# A minibinder interface on a HicB family antitoxin

The target is a type II toxin-antitoxin system HicB family antitoxin from Aerococcus sanguinicola, possibly a single domain of it. Its site combines a largely hydrophobic helical face with neighbouring strands and loops that carry aromatic and acidic residues.

Target sequence: MKKLIYPCLIREEDNVYYAEFPDFESCFTDGETFDEAVANAKDLLEGILVVYAKQGKDFPVASRVHGSEEARMVLLEGNLD

Starting minibinder, 89 residues: MRFKIFVIYKGKVEEFDDLSIDEVLETIKEKLKEYGLSLDNAYIQVSVEGRGVVSANWKNIYEFLKNSKDGDSIIIILNKRHNSIFLKQ

Folding the sequences together gives this model.
Amino acid sequence: MKKLIYPCLIREEDNVYYAEFPDFESCFTDGETFDEAVANAKDLLEGILVVYAKQGKDFPVASRVHGSEEARMVLLEGNLD
Amino acid sequence: MRFKIFVIYKGKVEEFDDLSIDEVLETIKEKLKEYGLSLDNAYIQVSVEGRGVVSANWKNIYEFLKNSKDGDSIIIILNKRHNSIFLKQ
Repeated sequence: MKKLIYPCLIREEDNVYYAEFPDFESCFTDGETFDEAVANAKDLLEGILVVYAKQGKDFPVASRVHGSEEARMVLLEGNLD
Repeated sequence: MRFKIFVIYKGKVEEFDDLSIDEVLETIKEKLKEYGLSLDNAYIQVSVEGRGVVSANWKNIYEFLKNSKDGDSIIIILNKRHNSIFLKQ
């Protein structure tokens, strides 16, 4: 089992929390609360990692990303079976 | 034109091979319905080889696929939209 940890940037706009992964192209989701956005993002991360594994692609190297006043950074771990 | 696609919803991944554009669109429609969704309450991310589109409009998705290459592998992420505000692309 490999630990795959990626930064996730979460911002709020009009009472919706958007979670985005800078290391993956067009890879984001949302939630009605911060915690929901985090949970949805973790699910999405694990799904996209399964796709990379199925394609035989190397997993991206995680970016060094810092949070800001507009976007909080959360480190999320995805696990493959 | 023929595609391989991966459909992702809430961490669940499904793989479909050798689909025409029309078959890709029909597959997305079927998966949305299976999950209780439609483009009235969902949005779709479609990506291939470093480019993508986010849309709740079948025409935009069709045009994206039409401008792709034969044999491309397509990643499709289905998201439930939490309010009436659309993401702008």

All structures and binding outcomes here are inferred by computation, and none is measured. Each design applies replacements to the best binder so far, called the reference, and is compared with it.

## The acidic edge and the helical face

Design 1 combines Y43E and I85K. Binder Y43 lies against target F28 and hydrogen-bonds to D30, while binder I85 touches target D14. The design is inferior by the score. E43 puts a negative charge beside target D30, and K85 only grazes the target. Charge repulsion and lost ring packing are plausible causes.

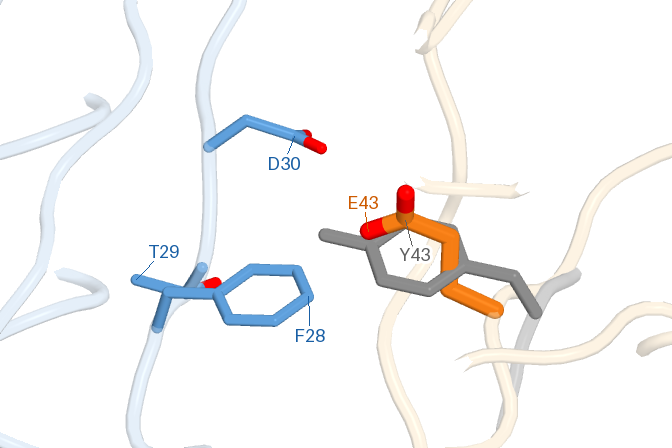
Y43E near target F28, T29 and D30, with the old side chain gray, the new one orange and target residues blue. Each close-up shows one of several predicted models, with close polar atoms joined by dashes; only those that persist from model to model count as bonds in the text.

Design 2 introduces I8W, R51K and H82R. Binder I8 rests on target G47, I48 and V51, R51 skims target E25, and H82 hydrogen-bonds to target D30. By the score, the result is inferior. R82 forms salt bridges to target D30, E32 and E36, but W8 moves onto D43 and L44, and the binder's V13 and I75 lose helix contacts. Disturbed hydrophobic packing may outweigh the new charge pairs.

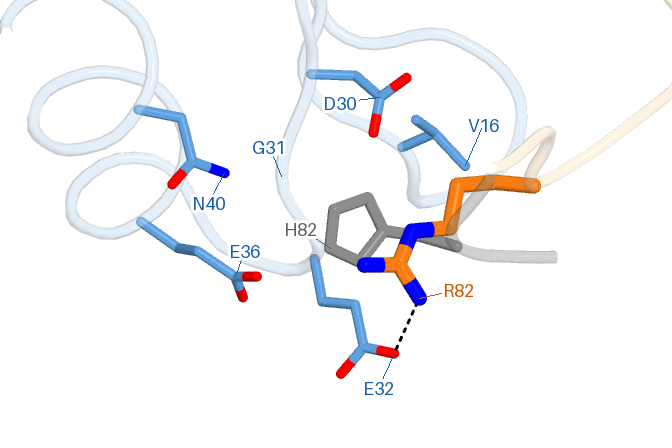
H82R among target V16, D30, E32 and E36.

In design 3, F6I replaces a first-strand ring lying across target V51, K54 and Q55, and S73R replaces a serine just within reach of Q55. This pair is far inferior. No reliable pose emerges, so the contacts cannot explain the loss.

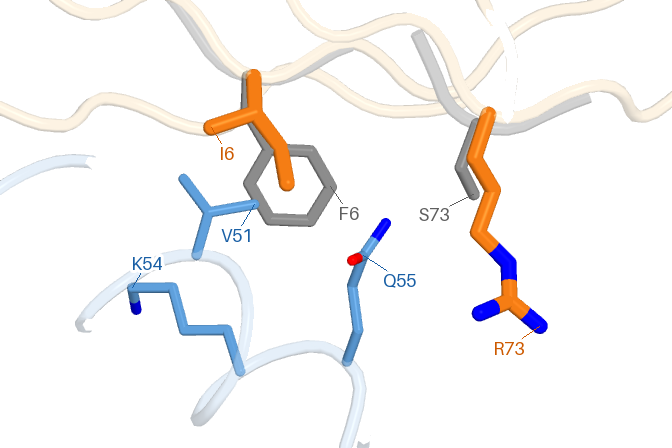
F6I and S73R laid onto the earlier pose, near target V51, K54 and Q55.

Design 4 carries V13F, I75M and L87Q. Binder V13 covers target G47, V50 and V51, I75 meets target I48 and V51, and L87 brushes target Y18. The score places it as inferior. F13 exchanges target G47 for K54, M75 additionally reaches Y52, and Q87 has no lasting contact. Much of the packing survives, leaving the cause unclear.

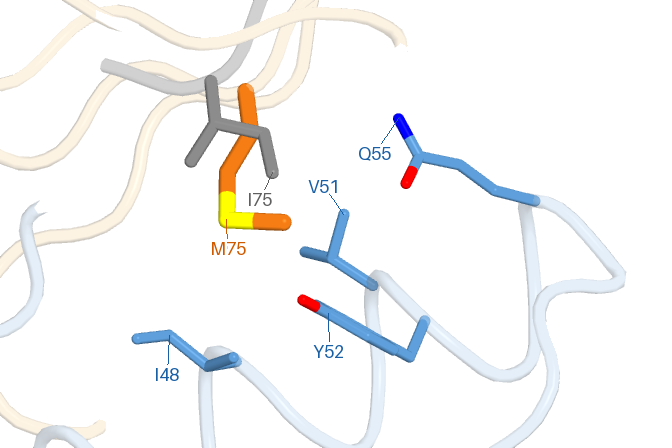
I75M beside target I48, V51 and Y52.

## The target strand from F28 to D30

Design 5 makes Q45K, H82G and I85P. Binder Q45 hydrogen-bonds to the backbone of target F28, H82 holds target D30, and I85 touches target D14. The combination proves far inferior. K45 moves to target S26 and P85 to Y18, while G82 loses steady contact and binder N79 and N83 lose packing. Removing the histidine may loosen the whole loop, although its effect is not isolated.

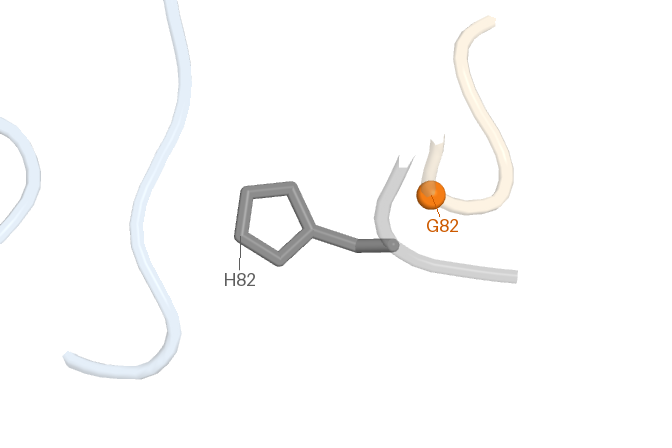
H82G, with the old binder laid onto the new pose and no target residue close enough to draw.

Design 6 pairs I8A, in the strand facing the target helix, with N79H, where the asparagine hydrogen-bonds to target T29. It is far inferior by the score. H79 keeps that bond and adds one to the target F28 backbone, but A8 no longer holds the helix. The missing hydrophobic bulk is the likelier cause.

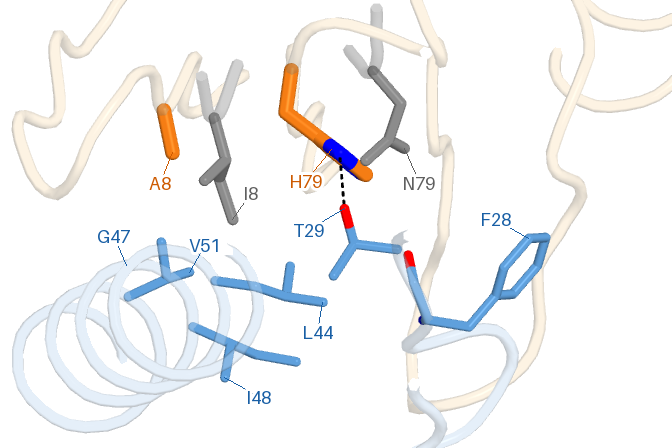
N79H and I8A with target F28, T29, G47, I48 and V51.

Design 7 changes the helix contacts with V13P and I75Y, and the partner of target T29 with N79R. The outcome is far inferior to the reference. The pose shifts: P13 retains only target V50, Y75 only V51, and R79 touches T29 and L44 without a hydrogen bond. Proline lacks a backbone NH and may also disrupt the binder's second strand.

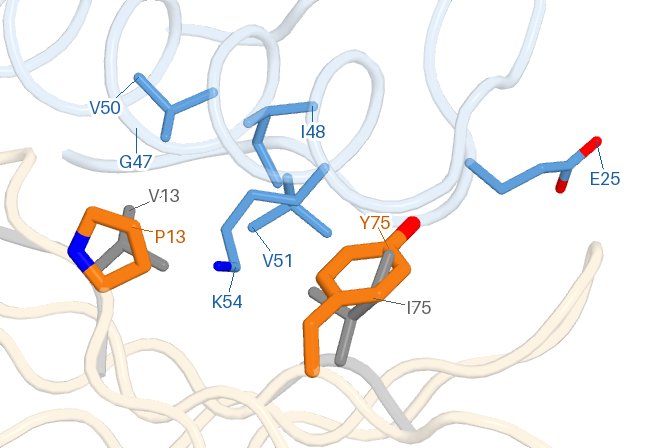
I75Y and V13P near target G47, I48, V50 and V51.

Design 8 combines Q45T, at the glutamine bonded to target F28, with N83G, at a loop residue touching target V16. It is superior by the score and becomes the reference, with both replacements retained. T45 rests on target S26. The backbones of binder G83 and H82 now hydrogen-bond to target D30, that of S84 to Y18, and that of G11 to D43, though binder N79 loses its bond to T29. Glycine's flexibility may let the loop settle closer.

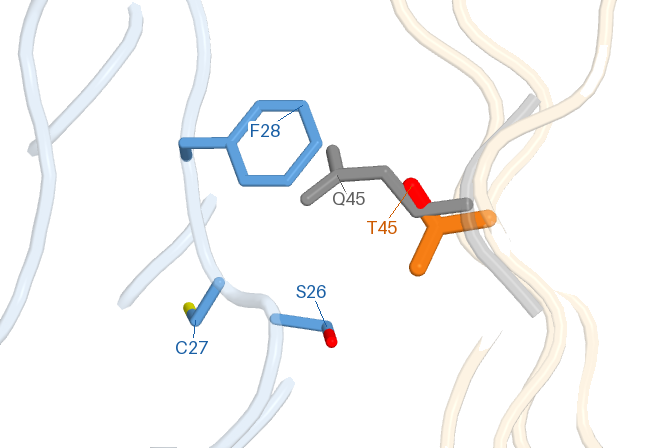
Q45T beside target S26, C27 and F28.

## Aromatic and aliphatic contacts

Design 9 tests F6Y, at the ring on target V51, K54 and Q55, with I85L, whose isoleucine now touches target Y18. The score is essentially unchanged, and neither is kept. Y6 preserves the ring's contacts, while L85 keeps target Y18 and reaches R11. Both appear to be tolerated as conservative changes.

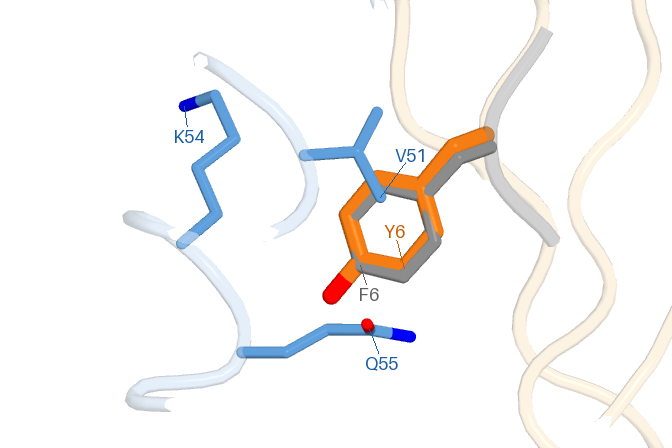
F6Y against target V51, K54 and Q55.

Design 10 applies V54S and F86Y. Binder V54 touches target F28, and F86 now sits among target Y18, E20 and F28. This design is level with the reference, which stays. S54 still meets F28, and Y86 keeps both aromatic partners, suggesting that the useful packing survives.

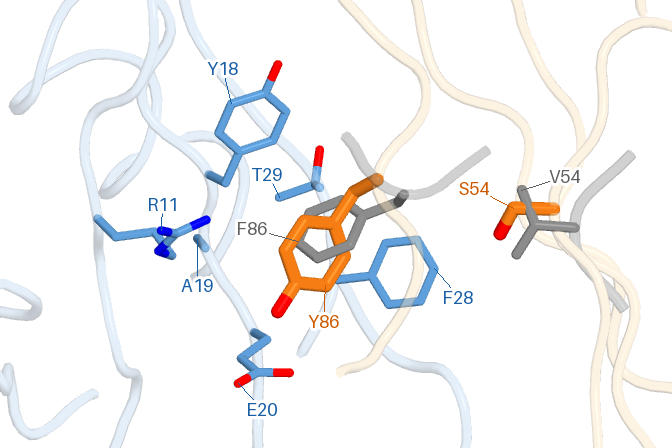
F86Y and V54S near target Y18, E20 and F28.

Design 11 brings F6W and V13I to the residues flanking target V51, and F86R to the ring against target Y18 and F28. By the score it is inferior. I13 keeps the valine's contacts, but W6 loses target K54, as does the salt bridge from binder E15, and R86 has no stable partner. Either ring replacement could be responsible.

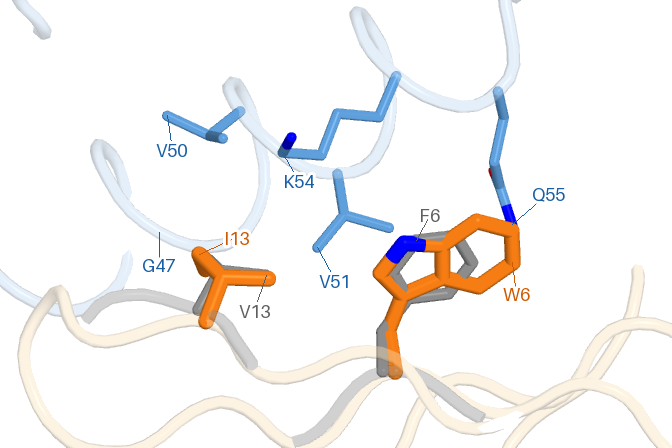
V13I and F6W along target G47, V50, V51, K54 and Q55.

In design 12, I8S and I77D replace isoleucines that cover the target helix, the first around I48 and the second at L44. A far inferior design results. S8 scarcely reaches target G47, and D77 places a carboxylate against L44. Lost packing and the cost of shielding a charge from water probably both contribute.

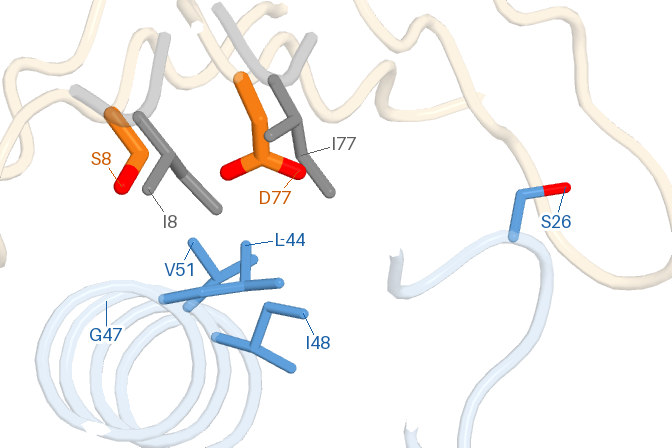
I8S and I77D facing target L44, G47, I48 and V51.

## The binder's fifth strand and its loops

Design 13 joins N79Q with I85K. In the reference, binder N79 hydrogen-bonds to the target F28 backbone and I85 touches target Y18. The pair is superior by the score and is carried forward. The longer Q79 bonds to both target F28 and T29. K85 keeps Y18 and forms a salt bridge with target E13, despite the nearby positive R11. These gains apparently offset some lost contacts elsewhere. I85K also occurs in the inferior design 1, so its value may depend on the loop's position or the accompanying replacement.

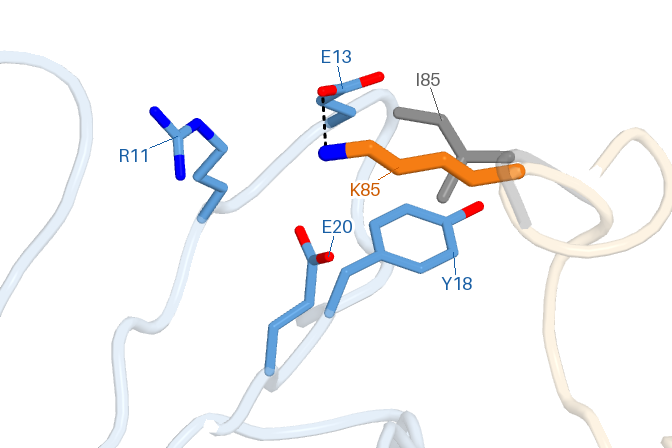
I85K among target R11, E13, Y18 and E20.

Design 14 makes K10R, at a lysine grazing target D43, and S84Q, at a serine whose backbone bonds to target Y18. The score hardly moves, and the reference stands. Both contacts persist, as expected when charge is conserved and the bond comes from the main chain.

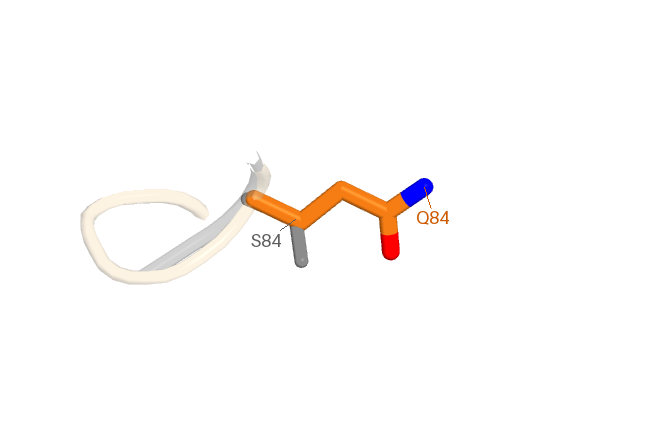
S84Q, with no target residue close enough to draw.

Design 15 enlarges two residues through G11L and I77F. Binder G11 lies just within reach of target D43 and G47, and I77 rests on target L44. It is far inferior by the score. L11 meets D43 and F77 extends to target I48, which binder I8 no longer touches. The added bulk may crowd a closely fitted surface.

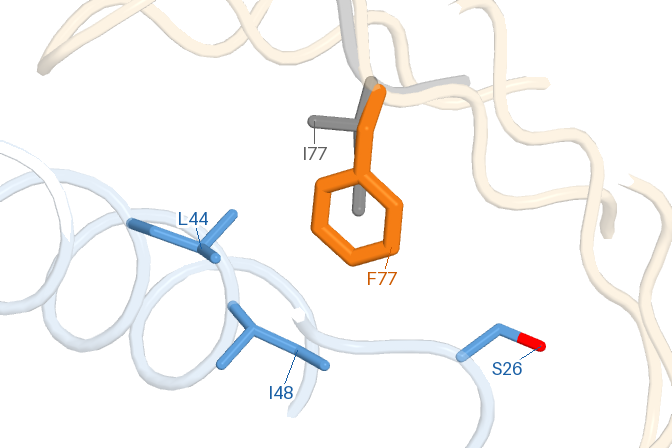
I77F beside target S26, L44 and I48.

## Around target F28 and the periphery

Design 16 carries Y9H, Y43M and V54T. Binder Y9 has no steady target contact, Y43 engages target F28 and D30, and V54 touches target F28. The score rates it superior, and all three enter the reference. H9 stays out of contact, M43 lies on target F28 and T29, and T54 keeps F28. Methionine may suit this patch by packing without the charge of the earlier glutamate, but no single replacement can be credited.

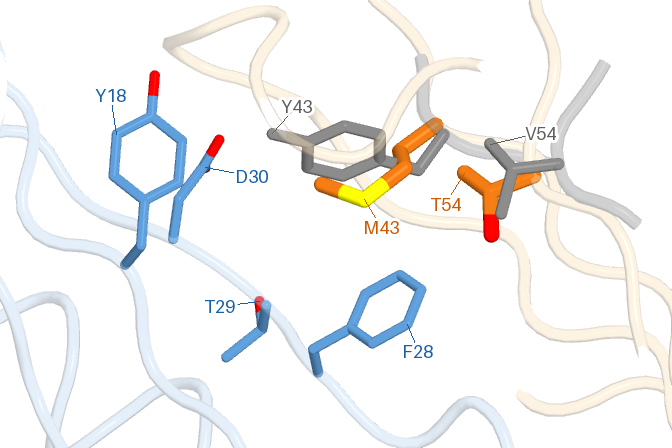
Y43M and V54T near target Y18, F28, T29 and D30.

Design 17 introduces K29R, on a binder helix away from the interface, and S84D, at a serine now only skimming target Y18. It is comparable by the score and is not adopted. Neither side chain gains a partner, which probably explains the indifference.

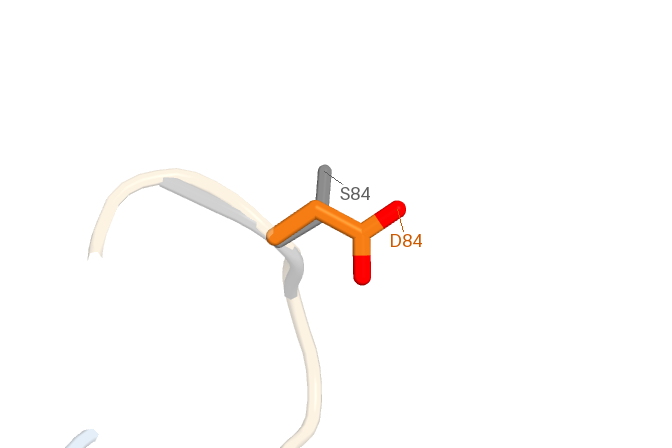
S84D, with no target residue near enough to show.

Design 18 combines G52S, at a glycine grazing target E25 and S26, with K59D, which lies out of contact. The score shows no real difference, so the reference remains. S52 hydrogen-bonds to target S26, and binder S73 to target Q55, while binder M43 loses target F28. Gains and losses may cancel.

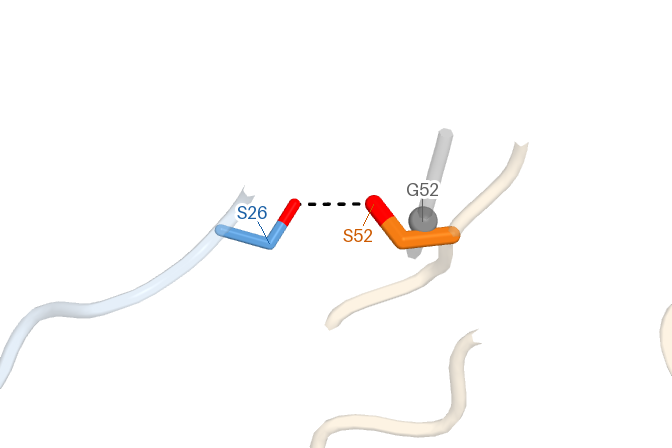
G52S beside target S26.

## What the target asks of a binder

The best binder is design 16, carrying Y9H, Y43M, Q45T, V54T, N79Q, N83G and I85K. It is far superior to the start by the score, and its predicted interface is confident.

Final sequence: MRFKIFVIHKGKVEEFDDLSIDEVLETIKEKLKEYGLSLDNAMITVSVEGRGVTSANWKNIYEFLKNSKDGDSIIIILQKRHGSKFLKQ

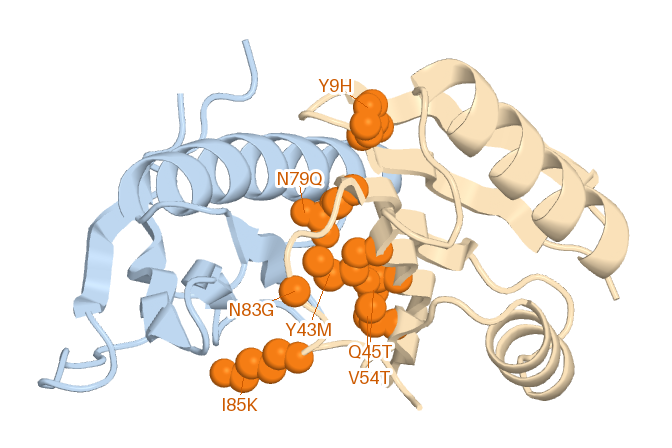
The final complex, with the target pale blue, the binder pale orange and side chains that differ from the start as orange spheres.

Against the target helix from L44 to Q55, the predictions favor phenylalanine or tyrosine at binder position 6 and branched hydrophobic residues at 8, 13, 75 and 77, with binder E15 pairing with target K54. Designs that shrink, enlarge or charge this group are inferior, though always with several replacements at once.

Along target S26 to D30, the predictions favor uncharged binder residues: methionine at 43, threonine at 45, a small side chain at 54 and a hydrogen-bonding glutamine at 79. An acid facing target D30 is best avoided. In the binder loop, they favor H82 and G83 bonded to target D30, K85 paired with target E13, and an aromatic ring at 86 against target Y18 and F28. Extra salt bridges or hydrogen bonds are not predicted to compensate for disturbed packing on the helix.